# Side-chain changes in a nanobody directed at an HMA domain

The target was an HMA domain-containing protein from Bacillota: MGCCSSKREGHTAAAGAGDGVVTTQVRAAGMSCQHCVMAIKKSVGNLPGVKDVNVDLATGLVTVAHSATGPDREAIRGAIREAGYEPED

The starting binder was a nanobody of 118 residues: QVQLQESGGGLVQPGGSLRLSCIASGRISSISNMGWFRQVPGKERTFVSGIRWDSGGAYYVNSVKGRFTISRDRAKNTVYLQMNSLKPEDTAVYYCAAWSYGSPPSYWGQGTQVTVSS

Predicted structure:
Amino acid sequence: MGCCSSKREGHTAAAGAGDGVVTTQVRAAGMSCQHCVMAIKKSVGNLPGVKDVNVDLATGLVTVAHSATGPDREAIRGAIREAGYEPED
Amino acid sequence: QVQLQESGGGLVQPGGSLRLSCIASGRISSISNMGWFRQVPGKERTFVSGIRWDSGGAYYVNSVKGRFTISRDRAKNTVYLQMNSLKPEDTAVYYCAAWSYGSPPSYWGQGTQVTVSS
């Protein structure tokens, strides 16, 4: 069994907003190790207004805290693709 | 310090095209990304597209993906936004912006008006 497999529907309602920061979750396929985590964090972190990026290998969930006026879900999905992984949702 | 100067805005009909340019000057080594935001009256400035200065990796929000193309010319310290298939919803003041990894935009141009109307 590899590091992880994307078997779960990952999107849920975000926590309530504060100070113009929102949380977006995107599930990504193909993550297997810490190199995957670092690559995604680096790519997503280049988007403007990203405050934090968490990647959960067990679930494949990429959780991004960012400004409401910065990236949207598609820009985040694009950054995941740039890192070499396929967004599932 | 980095100064940004936009150009290329104007009035076009729906379906038309425009190309925006943004020339950067000053201490360009202090930035890692450039891109475009836009603002409609009464609303906040929102991200449109960005490009990593060193790699050329490009990012787009959903509403412009497939219609807009961002590019850069490192020799001229210039970023371009080619806007095709323009819609009335694209009407806004477009601002060039620059930022470092992990930071909100630190530098802004003065804006260039794009108006899409029949």

The site comprised a target helix bearing Lys42, Gly45 and Asn46, the following loop through Leu47 and Pro48, a second loop from Thr69 to Asp72, and a second helix bearing Glu74 and Ala79. The nanobody's CDRs lay mainly against the first helix and loop, while its framework covered the second loop and reached Glu74. Residues are numbered sequentially along each chain, without an antibody numbering scheme, and all mutations were in the binder. Every structure and change in binding described here was computed, and none was observed experimentally.

## 1. W99T

The CDR3 mutation W99T ranked far worse than the starting design. Trp99 had donated a hydrogen bond to the backbone of target Asn46 and rested against target Pro48. With threonine, the complex could not be modelled reliably. The short side chain probably could not replace an indole, which offers both an NH donor and a broad face for a proline ring.

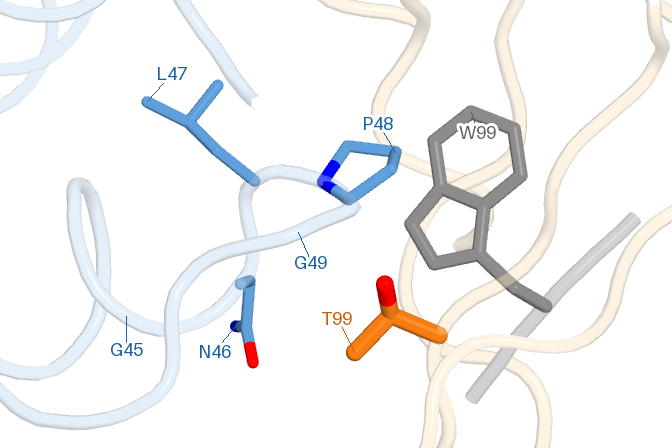
W99T beside target Asn46, Leu47 and Pro48, with the old side chain gray, the new one orange and target residues blue. In every panel, a dashed line is a polar contact in that particular model; some don't hold up in repeat predictions, and the text doesn't count them.

## 2. Y59K and S103P

Together, Y59K in CDR2 and S103P in CDR3 were predicted to diminish binding greatly. Tyr59 had lain against the nonpolar target residues Leu47 and Ala79, whereas Ser103 only grazed target Pro48 and Gly49. No dependable binding geometry emerged. Lysine brought charge to a nonpolar patch and proline constrained the loop, so either could have been responsible.

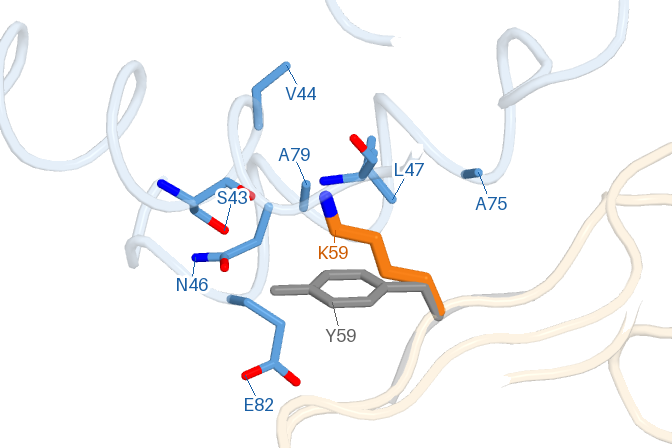
Y59K overlaid on the earlier design's pose, near target Leu47, Ala79 and Glu82.

## 3. Y59R and Y101L

The design carrying Y59R and the CDR3 mutation Y101L was expected to be a much weaker binder. Besides the ring at position 59, it gave up Tyr101, which had hydrogen-bonded to the backbone of target Lys41 and covered Lys42, Gly45 and Asn46 on the same helix. Its placement was uncertain, and the two losses could not be weighed separately.

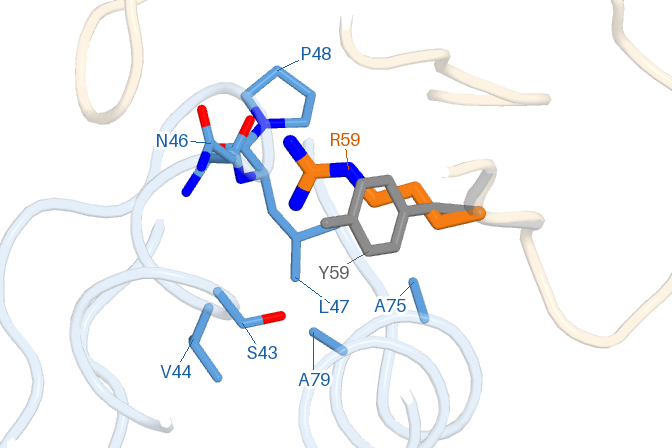
Y59R superimposed on the earlier design's pose, with target Leu47, Pro48 and Ala79.

## 4. Y59D

With Y59D alone, predicted affinity was far lower. The model no longer settled on a convincing complex, so this one change sufficed to disrupt the prediction. Aspartate is short and costly to strip of water, and presumably made a poor substitute for a ring against target Leu47 and Ala79.

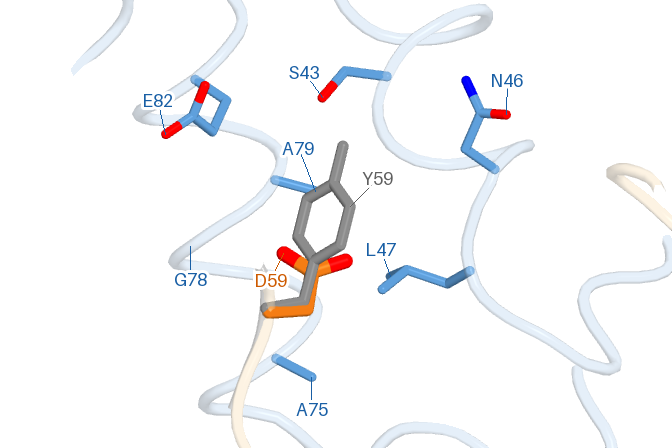
Y59D placed in the earlier design's pose, among target Leu47, Ala79 and Glu82.

## 5. Y101V

Y101V ranked much worse than the starting design. Valine lost the tyrosine's hydrogen bond to target Lys41 and its contact with Lys42, and merely brushed Gly45 and Asn46. Elsewhere, binder Ser103 gained a backbone hydrogen bond with target Gly49, while binder Thr46 left target Thr69. In this setting, the new bond apparently did not offset the reduced coverage of the helix.

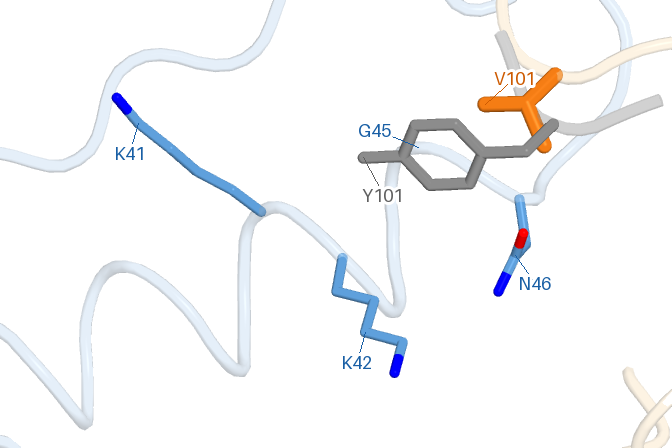
Y101V facing target Lys41, Lys42, Gly45 and Asn46.

## 6. D54I

The CDR2 mutation D54I was predicted to diminish binding. Neither aspartate nor isoleucine made a lasting contact with the target, but nearby binder Arg52 lost its packing against target Asn46. The effect may have been indirect, with a hydrophobic replacement altering how CDR2 was arranged.

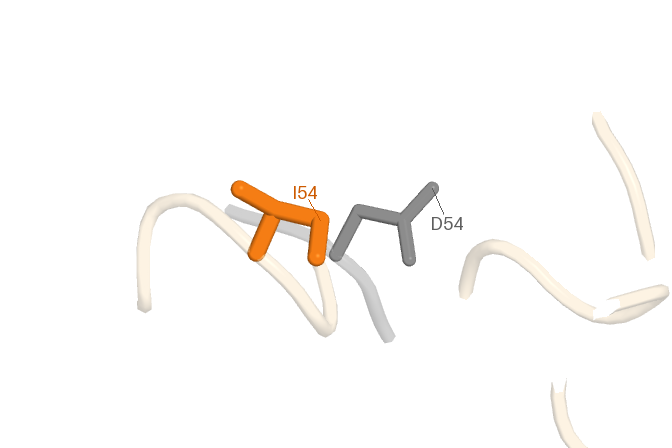
D54I, with no target residue near enough to be drawn.

## 7. R52S and Y59S

Predicted affinity fell sharply when R52S and Y59S were combined in CDR2. Arg52 had leaned on target Asn46, and Tyr59 on target Leu47 and Ala79. Two small serines probably left too little surface to hold this part of the interface, and the binder could not be positioned with confidence. Their separate effects were unresolved.

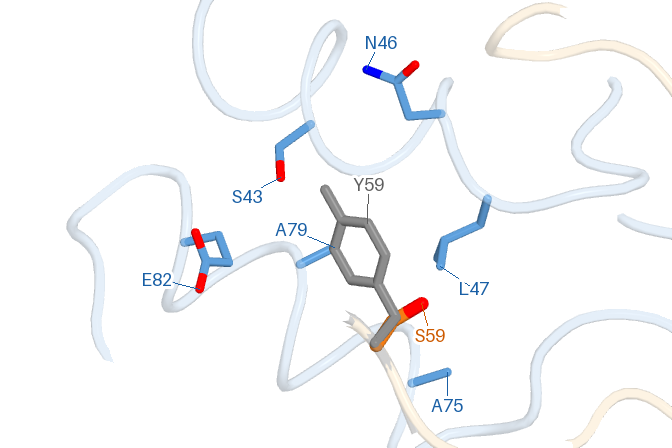
Y59S laid over the earlier design's pose, near target Asn46, Leu47 and Ala79.

## 8. Y101I

Y101I was expected to give a weaker binder than the starting design, which remained the best design so far. Isoleucine packed against target Asn46 but lacked the tyrosine's contacts with Lys41, Lys42 and Gly45. Its firmer hold on Asn46 may explain why it cost less than valine had.

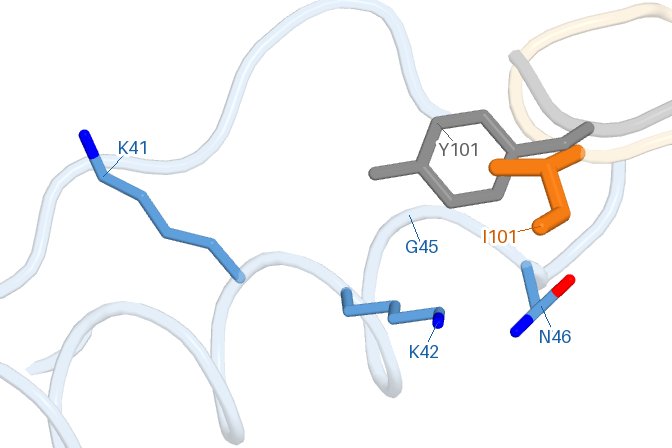
Y101I alongside target Lys41, Lys42, Gly45 and Asn46.

## 9. A58T and Y101P

The combination of A58T in CDR2 and Y101P ranked better, and both mutations were carried forward. Threonine, like the alanine before it, only skimmed target Glu82. Proline retained contact with target Asn46 but gave up the tyrosine's other interactions, much as isoleucine had, so the contacts did not explain the gain. Proline restricts the backbone and might have held CDR3 in a suitable shape, but neither mutation was tested alone.

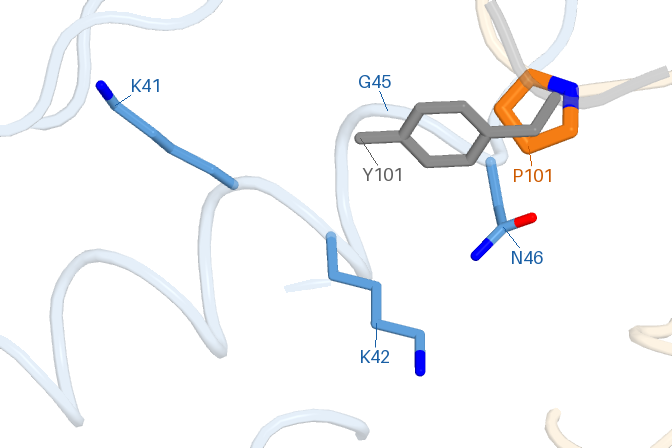
Y101P next to target Lys41, Lys42, Gly45 and Asn46.

## 10. G102L

Adding G102L in CDR3 was predicted to boost binding, and this became the best design so far. In the preceding design, Gly102 had only lightly touched target Gly45 and Val50. Leucine packed against both and restored a backbone hydrogen bond with Gly45 that the starting design had possessed. Binder Asn33 also gained a hydrogen bond to the backbone of target Asn46. Because glycine has no side chain, the helix surface at target Gly45 is open, and leucine plausibly covered it while extending to the nonpolar Val50.

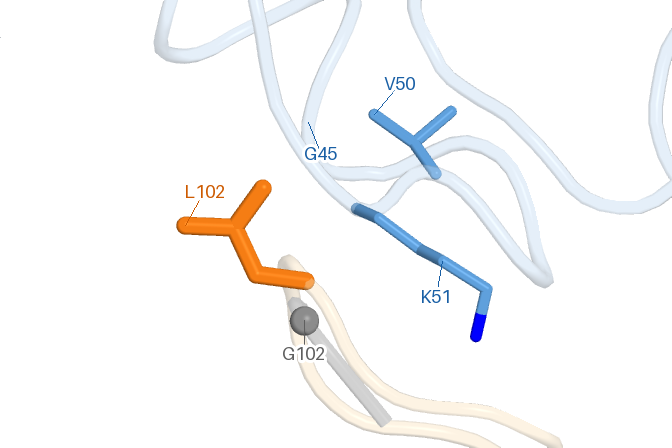
G102L with target Gly45, Val50 and Lys51.

## 11. D54E

D54E left predicted affinity essentially unchanged and was not retained. Glutamate, like aspartate, formed no persistent contact with the target. Given the earlier result with isoleucine, keeping an acidic or polar side chain here may have mattered more than its length.

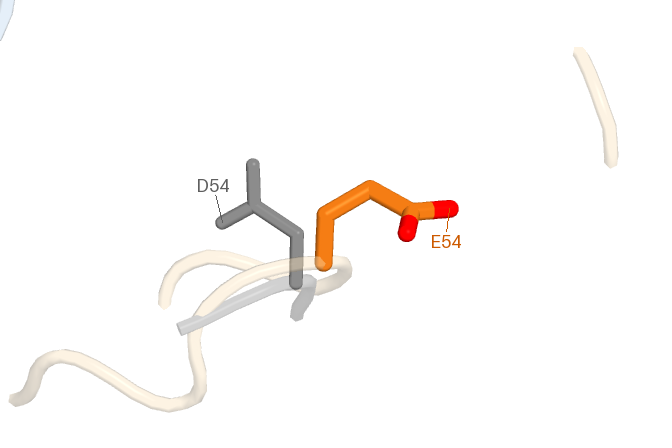
D54E, shown without target residues because none lay close enough.

## 12. Y59L

Y59L ranked far below the best design so far. In that design, Tyr59 bridged target Leu47 and the second helix at Gly78, Ala79 and Glu82. Leucine kept all of these contacts except Glu82, and binder Arg52 again parted from target Asn46. Hydrophobicity alone thus seemed insufficient, and the position probably needed the reach and flat shape of tyrosine.

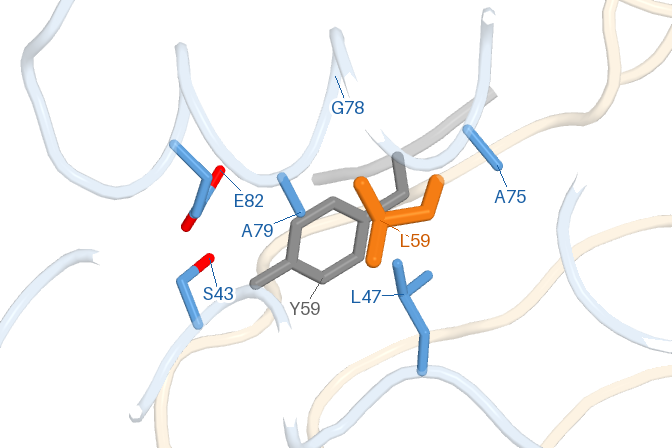
Y59L among target Leu47, Gly78, Ala79 and Glu82.

## 13. N33F and P105F

Introducing N33F in CDR1 with P105F in CDR3 was expected to make a far weaker binder. Asn33 had hydrogen-bonded to both the side chain and backbone of target Asn46, and Pro105 had packed against target Pro48. The prediction yielded no trustworthy complex. Phenylalanine cannot reproduce those hydrogen bonds, and either bulky ring could have crowded the interface.

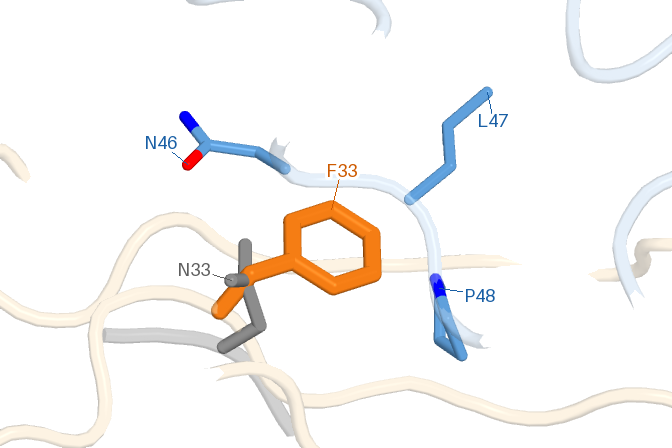
N33F near target Asn46, Leu47 and Pro48.

## 14. S55G and P101V

With S55G in CDR2 and P101V, the design ranked about level with the best design so far, and neither mutation was kept. Position 55 had no stable target contact before or after. Valine lay against target Gly45, whereas proline had lain against Asn46, and binder Tyr59 lost contact with target Gly78. Valine had been very costly in the starting design, so its effect appeared to depend on context, perhaps on Leu102 now securing the loop, although compensation by S55G could not be excluded.

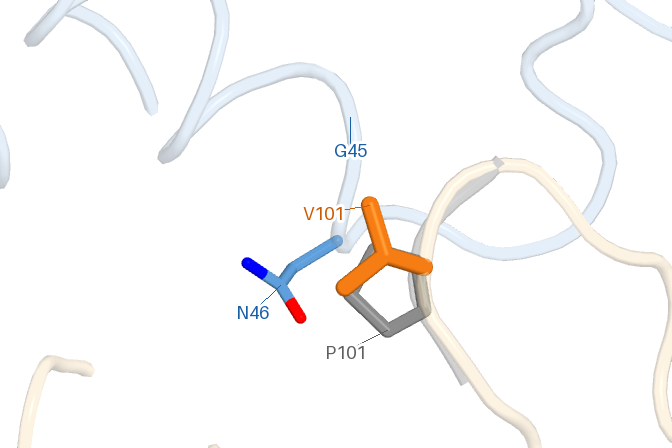
P101V beside target Gly45 and Asn46.

## 15. L102V

Predicted affinity was lower with L102V. Valine preserved both the backbone hydrogen bond and the packing with target Gly45, but no longer reached target Val50. This suggested that part of the advantage of leucine came from its extra length.

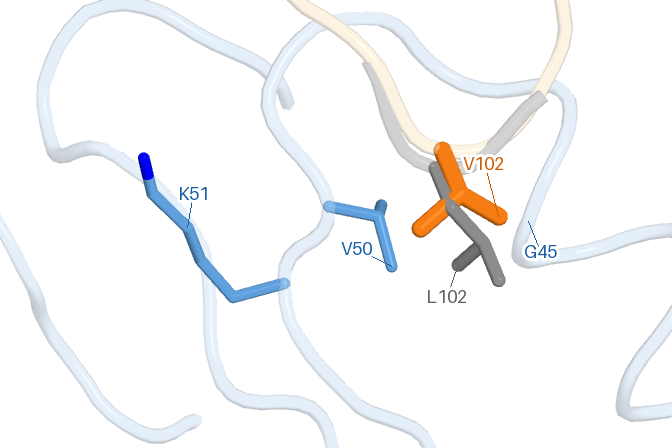
L102V with target Gly45, Val50 and Lys51.

## 16. P101G

P101G was predicted to diminish binding substantially. Where proline had pressed against target Asn46, glycine made only glancing contact with Gly45, Asn46 and Leu47. Binder Asn33 also lost its hydrogen bonds and packing with Asn46. Removing the side chain and freeing the backbone probably loosened the whole arrangement around that target residue.

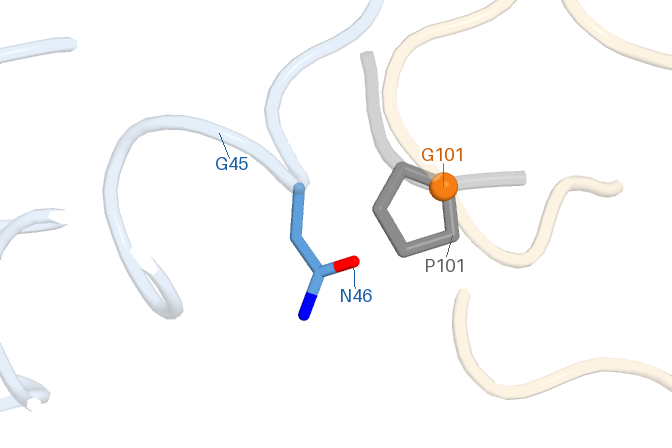
P101G opposite target Gly45 and Asn46.

## 17. W99N

The W99N design ranked far worse. Trp99 had been packing against target Leu47 and Pro48 while bonding to the backbone of Asn46, and without it no reliable pose was found. Asparagine, like threonine, can donate a hydrogen bond, so both results pointed to a need for the size and reach of the indole.

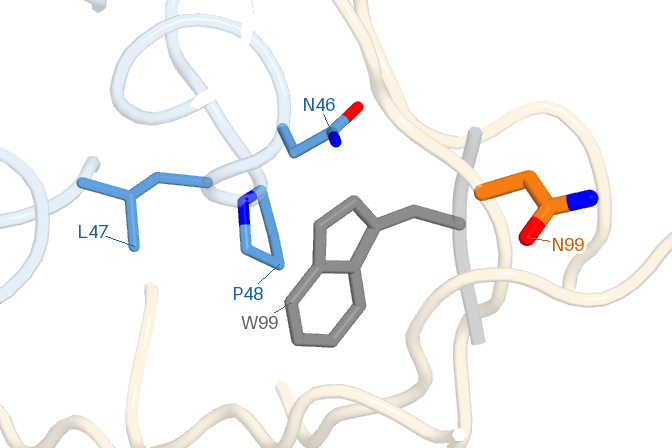
W99N by target Asn46, Leu47 and Pro48.

## 18. N33K and S55T

Pairing N33K with S55T gave a much lower predicted affinity. The binder's position became uncertain. Ser55 had held no regular target contact, whereas Asn33 had engaged both the backbone and side chain of target Asn46. A long, charged lysine replacing that compact amide was the likelier cause, though it was not tested alone.

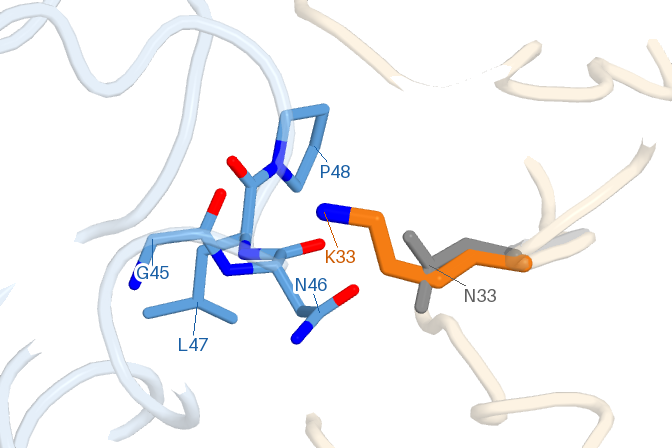
N33K set onto the earlier design's pose, with target Gly45, Asn46, Leu47 and Pro48.

## What the target wants from a binder

The best design overall was design 10, which carried A58T, Y101P and G102L. It ranked far better than the starting design, and its interface was predicted with confidence.

Its sequence was: QVQLQESGGGLVQPGGSLRLSCIASGRISSISNMGWFRQVPGKERTFVSGIRWDSGGTYYVNSVKGRFTISRDRAKNTVYLQMNSLKPEDTAVYYCAAWSPLSPPSYWGQGTQVTVSS

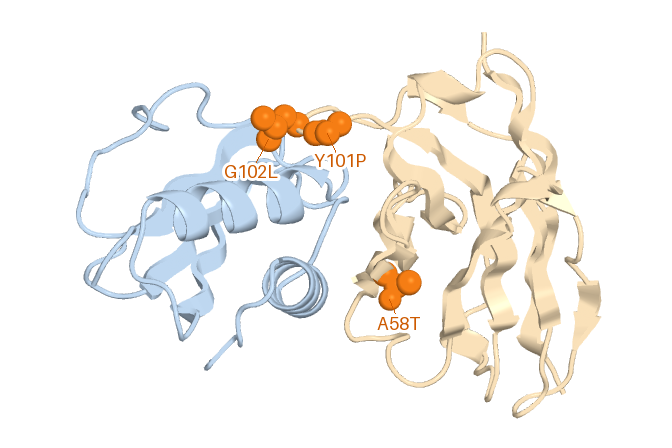
The final complex, with the target pale blue, the binder pale orange and the side chains changed by A58T, Y101P and G102L as orange spheres.

The predictions favored large aromatic residues at two binder positions. Trp99 covered target Leu47 and Pro48 while bonding to the Asn46 backbone, and Tyr59 spanned from target Leu47 to the second helix. Small polar residues at position 99 were strongly disfavored, as was every design lacking Tyr59, even with leucine in its place.

Around the first target helix, the predictions favored a compact amide at binder position 33 and a nonpolar residue at 102 long enough to reach target Val50. Proline at 101, introduced with Thr58, suited the neighborhood of target Asn46, while valine there was tolerated only in a later background. The evidence for Asn33 came from paired mutations and from its changing hydrogen bonds.

The framework supplied the rest of the interface, though no mutation probed it. Binder Phe37 and Phe47 packed against target Pro48, the backbones of binder Phe47, Tyr60 and Asn62 bonded to target Thr69, Ala75 and Asp72, respectively, and binder Lys65 formed a salt bridge with target Glu74. On these predictions, a binder should preserve the two aromatic anchors and the hydrogen bonds to Asn46, and avoid glycine at 101, a shorter side chain at 102 and a hydrophobic residue such as isoleucine at 54.